Sequence Variation in a Minibinder Directed at a TlpA Family Disulfide Reductase

The target was a TlpA family protein disulfide reductase from Flavobacteriaceae, a member of the thioredoxin superfamily. The binding site comprised an exposed strand edge near its C-terminus, a strand and helix near its N-terminus, and several loops, including the one bearing its cysteine motif.

The target sequence, possibly one domain of the protein, was: MKNILILFLSFGLFVHGQKKQDSIEYDIEKLKEQHGLVHFMKDQATDFNVKMINGDTIKLSDLKGKVVLLNFWATWCGPCLAEFKEIPEKILKPFNNDNFFFLSISRGEREGKVKRMMSKLKESGIEFNVGIDPKKEIWNMYATKYIPKNFVIDKNGIIRYIYSGYSEESVNILANEIKKLLAE

The starting binder, 67 residues long, was: MKLLEVRLSLNEDNEIIVEMFYRKDDGGKVRRTYLFEPTDDKGKGKLRLLEEVESDSDDGYMMQDAQ

Predicted structure:
């Protein structure tokens, strides 16, 4: 009987390290401040109307019943554009059905600038509708700094996943989270 | 260390997992995985460290914030 304890001690030290858990004192409020999170996990997503560059207006609450990837970006954001290169193949193509919606919103930019960027991106095969939020009214309901920012909202309008940033694996991870929520 | 990105997800028990990705001064990467332990029902709580690993192959692209 013994040392399976090596596994137990490894877990035990981390779990039992609560008595020395100064690192546990890392407060979620600090995380929210550092990444400008207004919304948090398991929140009901705040409703809004957004004007899309194709002329449509979308109301978020009208998308209940679908999994929504709510994406905030801007034309000057290199990591956002790198993310966009992966979206057609990893998000739009696999989830091209009635149960998923990609809702991308440019934060703080005028419609003309956003349209010109999307026209430029179309030359590289990056083509999808995006919304405009020139006064950051929608952005400020969800966050206050740093893009790209992604919220995955389940069929009941609940925030189930938040990703602040971009990395080589981030879109694969978003796709996996979307797939899980679609199967619920 | 410089925080590069943050990922918030749910585990199988519907608990919030926080993953933070840092770049060390020497260029190495660290991923820290925390369990969020709520202290109320309004989203307040504390983070408990579950795991820390080196991440040497993923050069996470940064977030940007325009003024």
């Amino acid at each position: 009987m013994k040392n399976i304890l090596i596994l137990f001690l490894s877990f035990g030290l981390f779990v039992h390290g609560q008595k020395k858990q100064d690192s546990i004192e890392y407060d979620i409020e600090k995380l929210k401040e550092q990444h400008g999170l207004v919304h948090f996990m398991k929140d009901q997503a705040t409703d809004f109307n957004v004007k899309m560059i194709n002329g449509d207006t979308i109301k978020l609450s009208d998308l209940k019943g679908k999994v929504v990837l709510l994406n905030f970006w801007a034309t000057w954001c290199g990591p956002c554009l790198a993310e966009f290169k992966e979206i057609p193949e990893k998000i739009l193509k696999p989830f091209n059905n009635d149960n998923f919606f990609f809702l991308s919103i440019s934060r703080g930019e005028r419609e003309g600038k956003v349209k010109r960027m999307m026209s430029k991106l179309k030359e590289s095969g990056i083509e999808f509708n995006v919304g405009i939020d020139p006064k950051k009214e929608i952005w400020n309901m969800y966050a206050t700094k740093y893009i790209p920012k992604n919220f995955v909202i389940d069929k009941n309008g609940i925030i189930r996943y938040i990703y602040s940033g971009y990395s080589e694996e981030s879109v694969n991870i978003l796709a996996n989270e979307i797939k899980k929520l679609l199967a619920e | 260390m410089k925080l590069l990105e943050v990922r918030l997800s749910l585990n199988e028990d519907n608990e919030i997992i926080v993953e933070m990705f840092y770049r060390k001064d020497d260029g190495g990467k660290v991923r820290r995985t925390y369990l969020f332990e709520p202290t109320d029902d309004k989203g307040k709580g504390k983070l408990r460290l579950l795991e820390e690993v080196e991440s040497d192959s993923d050069d996470g692209y940064m977030m940007q914030d325009a003024q």

All structures and binding outcomes described here were predicted by computation, and none was measured. Each variant was compared with the parent sequence, meaning the best design at that point. Residues below belong to the binder unless assigned to the target.

In the starting model, the binder's first strand paired with target I162 and S164 through backbone hydrogen bonds, and its fourth strand paired with target I24 and Y26. Its C-terminal loop lay across target W76, P79 and Y146.

The variant E5K ranked about level with the starting design and was not kept. Like the glutamate, the lysine hydrogen-bonded to target Y163 and S167, although the pose shifted and M62 took over contacts from M63. The sign of the charge at this first-strand position appeared to matter little.

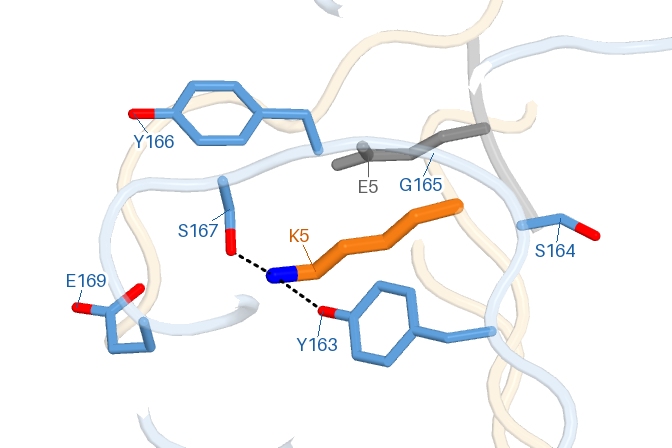
E5K beside target Y163 and S167, with the old side chain in gray, the new one in orange and target residues in blue. The close-ups each come from a single predicted structure, whose polar contacts are dashed; the text goes by what most predictions agree on, which may be fewer bonds.

G45F+G60F left predicted binding essentially unchanged, so the parent sequence stood. On the fourth strand, F45 gained a backbone hydrogen bond to target Y26 and lay against target Y26, D27, I28 and L31, while F60 remained at the fringe of the interface. Losses elsewhere, including the contact between I16 and target F40, may have offset these gains.

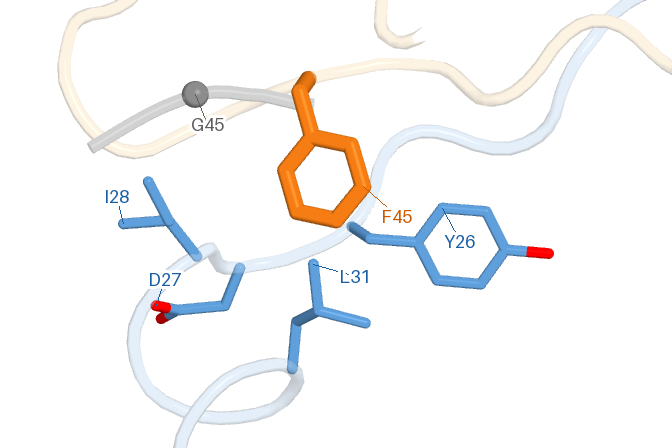
G45F with target Y26, D27, I28 and L31.

L47M+Q64K ranked higher and became the parent sequence. The flexible methionine kept the contacts with target Y26 and I28 and also reached target L31, while the backbone bond to target I24 passed to L49. K64 gave up the glutamine's contacts around target C77 and I147. Better nonpolar packing at position 47 was a plausible cause, but neither substitution was tested alone.

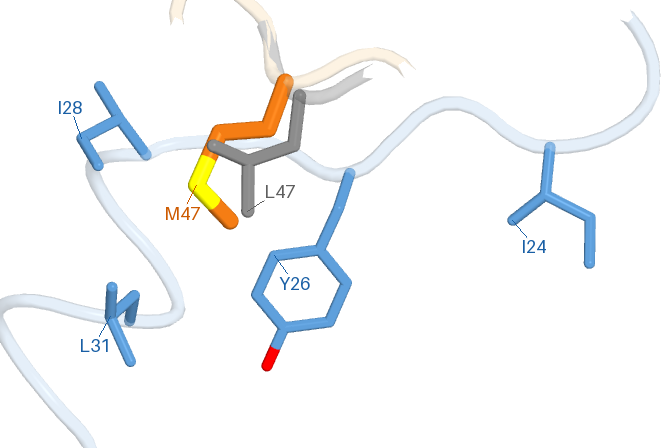
L47M among target I24, Y26, I28 and L31.

Predicted binding was far weaker for L8I+L10K, which was discarded. In the parent sequence, L8 rested against target F40, M41 and I162, and L10 against target M41, K42 and R160. The variant could not be placed reliably, so its contacts were unknown. A lysine near two basic target residues may have been repelled, and the β-branched isoleucine may have fitted poorly.

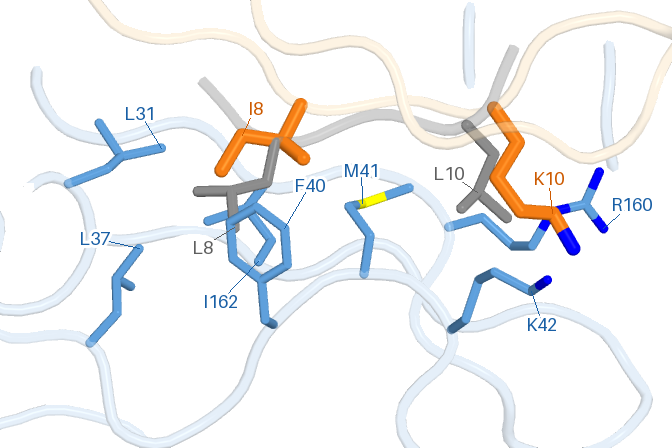
L8I+L10K with target F40, M41, K42, R160 and I162.

The single substitution L8Y was predicted to boost binding and was carried forward. Tyrosine preserved the leucine's backbone pairing with target I162 and its hydrophobic contacts, extended the packing to target H35 and L37, and formed a hydrogen bond with that histidine. This pocket therefore seemed to suit an aromatic ring with a polar tip, able to cover the nonpolar surface and engage the histidine together.

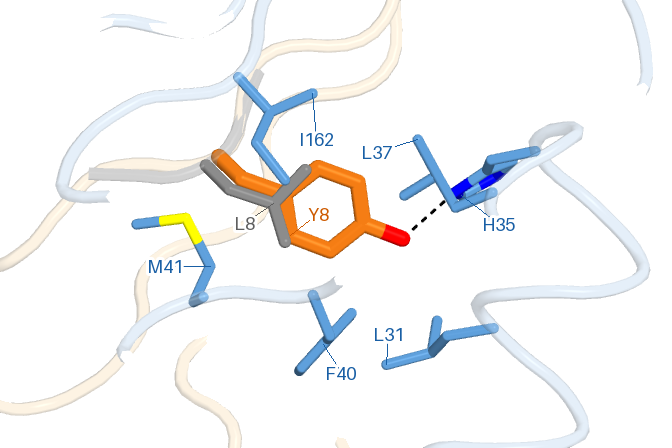
L8Y among target H35, L37, F40, M41 and I162.

E5Q+Y8L+Y61F ranked far lower and was set aside. Returning to leucine removed the contacts with target H35 and L37, and Q5 kept only a hydrogen bond to target S167. In the loop, F61 lost the tyrosine's hold on target P79 and Y166. The reversion probably contributed, but three parts of the interface had changed at once.

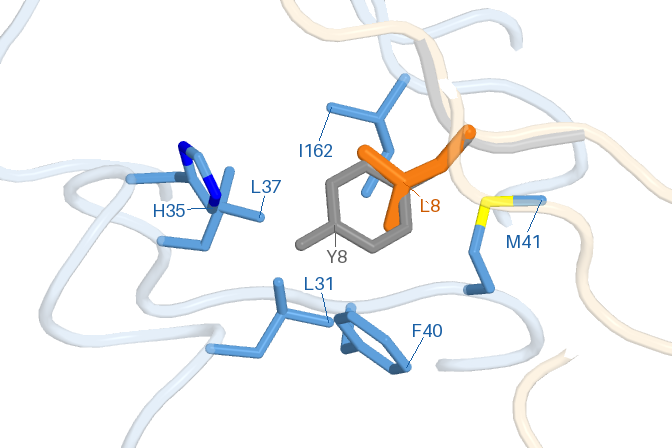
Y8L, from E5Q+Y8L+Y61F, with target H35, L37, F40 and I162.

With V6L+I16V+M62I, predicted binding stayed about the same, and the parent sequence was retained. L6 kept the backbone bond to target S164 and the contact with target H35, V16 touched target F40 as well as M41, and position 62 still only grazed target P79. These exchanges among nonpolar residues appeared to be tolerated as a group.

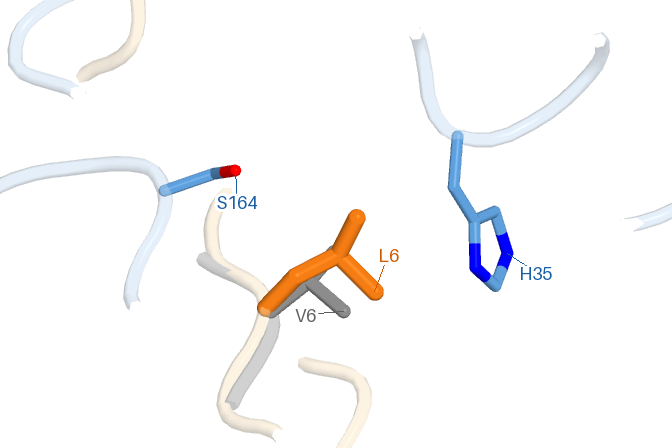
V6L beside target H35 and S164.

Y8L+A66E was predicted to diminish binding sharply and was rejected. Position 8 again lost its hydrogen bond to target H35 and its wider packing, whereas E66 lay against target W76 as the alanine had. Burying part of a carboxylate against that ring may have added to the cost of losing the tyrosine, although the contacts showed no such penalty directly.

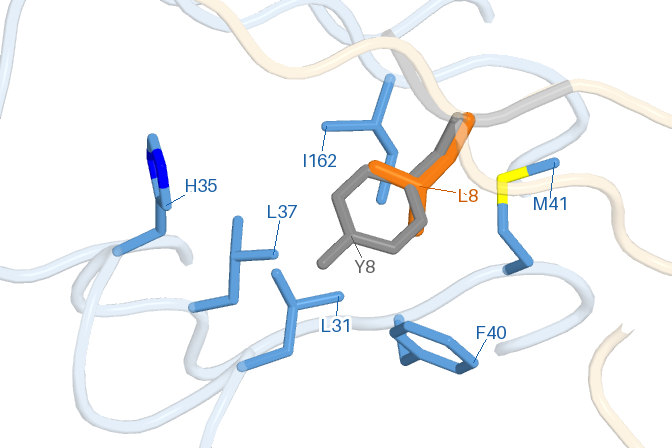
Y8L, from Y8L+A66E, with target H35, F40, M41 and I162.

E5Q+Y8L+K64Q ranked lower than the parent sequence and was not adopted. The pose shifted, Q5 bonded only to target Y163, and Q64 touched target Y146 in place of the backbone bond that K64 had by then formed with target I147. L8 again lacked the bond to target H35. The decline shared by these three leucine reversions supported a preference for tyrosine.

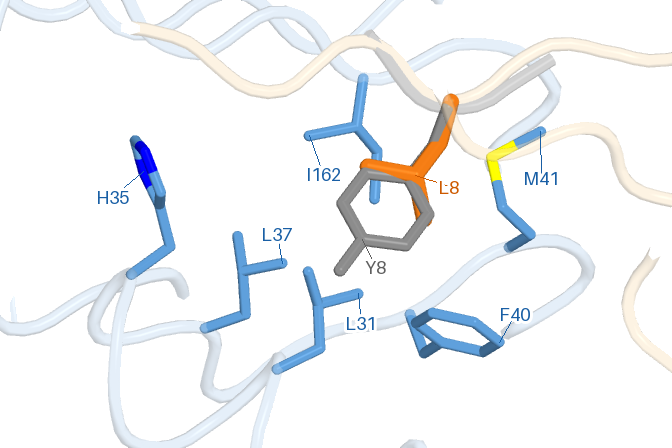
Y8L, from E5Q+Y8L+K64Q, with target L31, H35, L37 and I162.

Predicted binding was stronger for E5R+S9I+G45I, which became the parent sequence. I45 kept the backbone bond to target Y26 and added side-chain packing against target Y26 and I28. R5 hydrogen-bonded to target Y163, though no longer to target S167, and I9 lay on target Y161 as the serine had. Isoleucine favors strand conformations and offers more nonpolar surface than serine or glycine, so both pairing strands may have benefited. No single substitution could be credited, and added packing at position 45 had brought no gain in G45F+G60F.

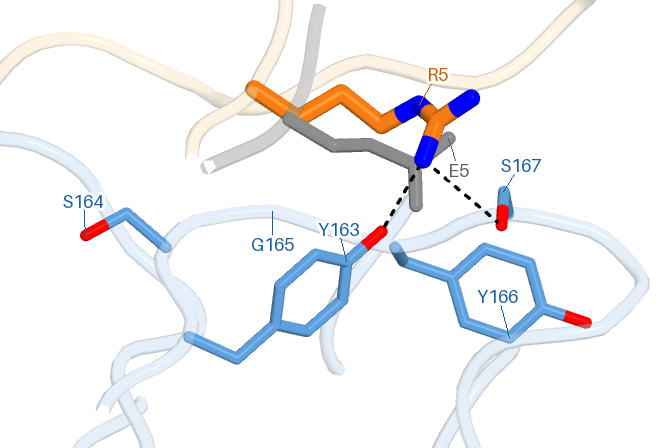
E5R alongside the target segment from Y163 to S167.

K46I ranked far lower and was dropped. The lysine had only brushed target S23, I24 and E25, yet its replacement shifted the pose, leaving I46 near target I162 and separating R7 from target Y161 and I173. The lysine's sparse contacts did not explain so large an effect. It had formed a salt bridge with target E25 in the starting design, and its charge may still have helped to orient the fourth strand.

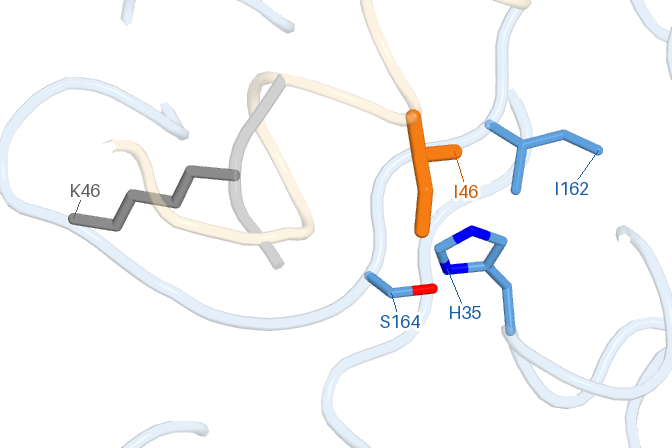
K46I with target H35, I162 and S164, the old binder being laid onto the new pose.

V6I+T39N+K46L was predicted to diminish binding greatly and was not kept. No dependable arrangement of the complex emerged. Beforehand, V6 had paired with target S164 and touched target H35, while T39 and K46 lay loosely near target E25. A second decline with an aliphatic residue at position 46 pointed to the loss of lysine, though the other substitutions may have contributed.

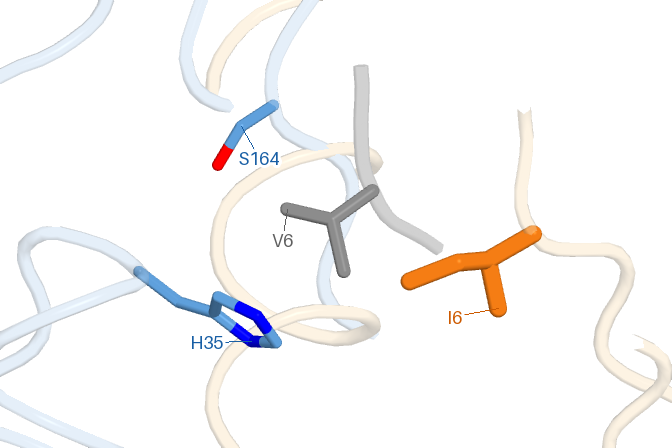
V6I with target H35 and S164, the variant being laid onto the earlier design's pose.

For K44F+R48W, predicted binding was weaker, and the parent sequence remained. F44 spread across target E25, Y26 and D27, and W48 reached target K20, Q21 and S23, while I45 lost contact with target I28. Covering more surface thus did not help. This stretch of the target carried several acidic residues and may have been better matched by two basic side chains than by two aromatic rings.

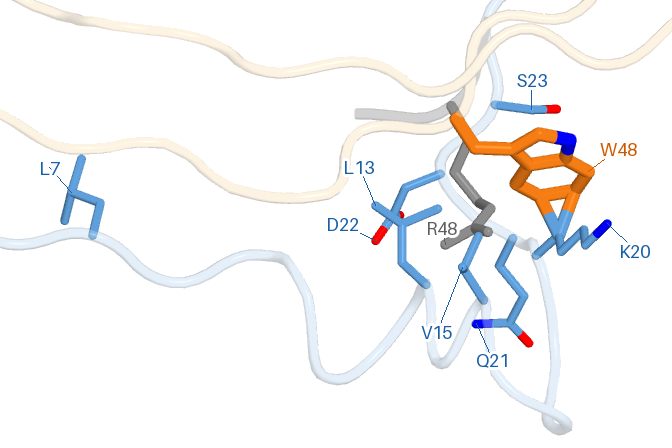
R48W near target K20, Q21, D22 and S23.

L3V+I45V+M47E ranked far lower and was discarded. Both fourth-strand positions kept their backbone bonds, but V45 lost its packing against target Y26 and E47 its packing against target I24. Position 3, already marginal, made no lasting contact. Although E47 gained a hydrogen bond to target Y26, placing a charge in this nonpolar patch probably cost more than the bond returned.

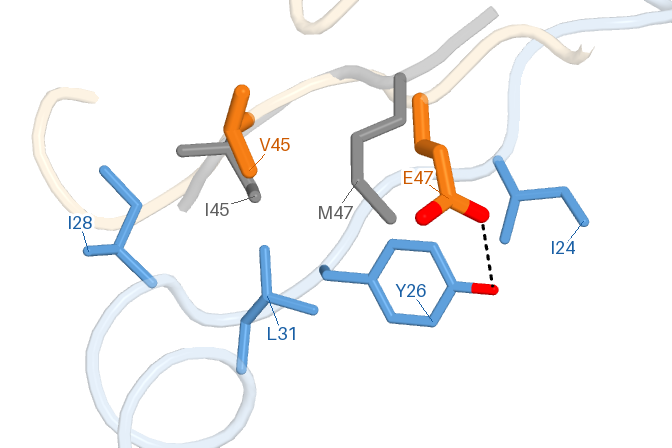
I45V+M47E with target I24, Y26, I28 and L31.

L49S made no appreciable difference to the ranking and was not carried forward. The leucine had only skimmed target Q21, and the serine did the same at target D22. This suggested that position 49 lay beyond the important part of the strand pairing.

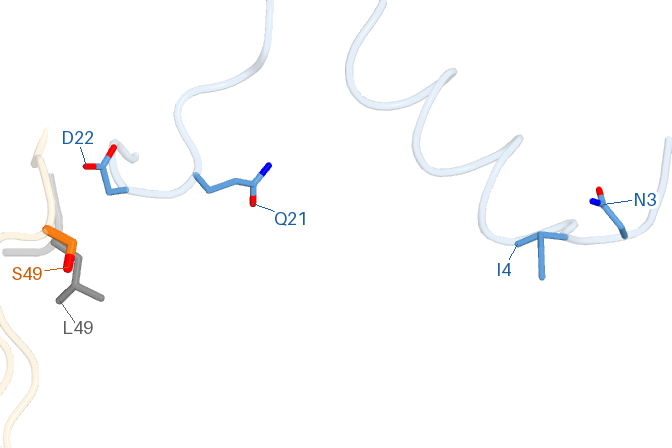
L49S near target Q21 and D22.

E52R+M62N ranked about level with the parent sequence, which was retained. Position 52 had no stable contact with the target in either form. N62 lost the methionine's packing against target Y146, S164 and G165, but M63 moved onto target Y146, so rearrangement of the loop may have compensated.

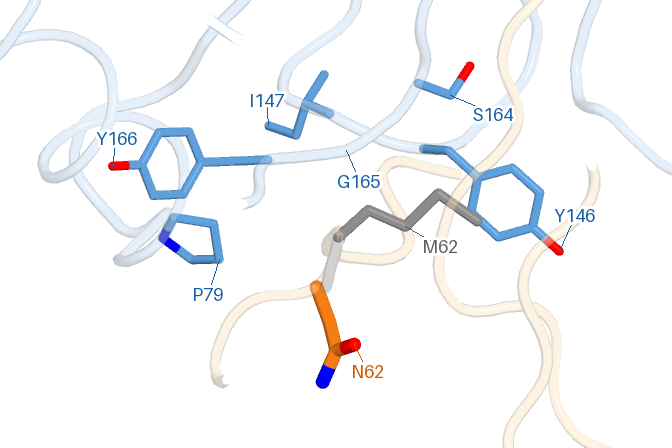
M62N with target P79, Y146, S164, G165 and Y166.

The best design overall was E5R+L8Y+S9I+G45I+L47M+Q64K, which ranked far higher than the starting design and had a confidently predicted interface.

Its sequence was: MKLLRVRYILNEDNEIIVEMFYRKDDGGKVRRTYLFEPTDDKGKIKMRLLEEVESDSDDGYMMKDAQ

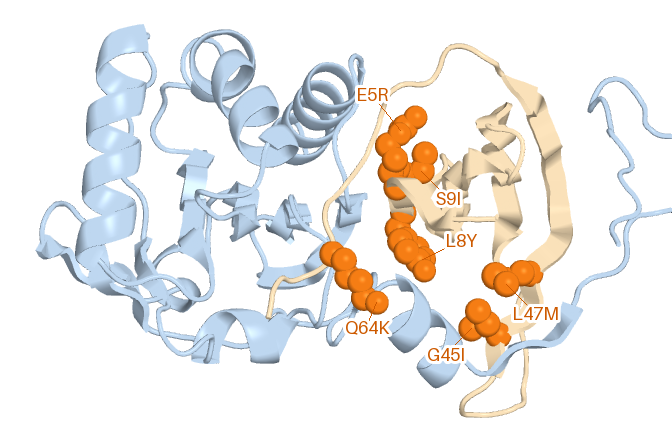
The whole final complex, with the target in pale blue, the binder in pale orange and side chains that differ from the start as orange spheres.

Taken together, the predictions favored a binder that paired with two target strands and supported each pairing with suitable side chains. On the first strand, the clearest preference was for tyrosine at position 8, packed among target L37, F40, M41 and I162 and hydrogen-bonded to target H35. Around it, the favored pattern was valine or leucine at position 6, R7 and I9 against target Y161, and leucine at position 10. Position 5 accepted long side chains of either charge that bonded to target Y163.

On the fourth strand, the predictions favored nonpolar residues at positions 45 and 47, against target I24, Y26 and I28, alternating with basic residues at positions 44, 46 and 48. Of these, only position 46 was tested alone. The C-terminal loop added Y61 against target P79 and salt bridges from D65 to target R107 and K136, while positions 49, 52 and 62 tolerated the changes tried. The predictions argued most directly against leucine at position 8 and an aliphatic residue at position 46. With less certainty, because the substitutions came in groups, they also disfavored lysine at position 10, glutamate at position 47 and aromatic rings at positions 44 and 48.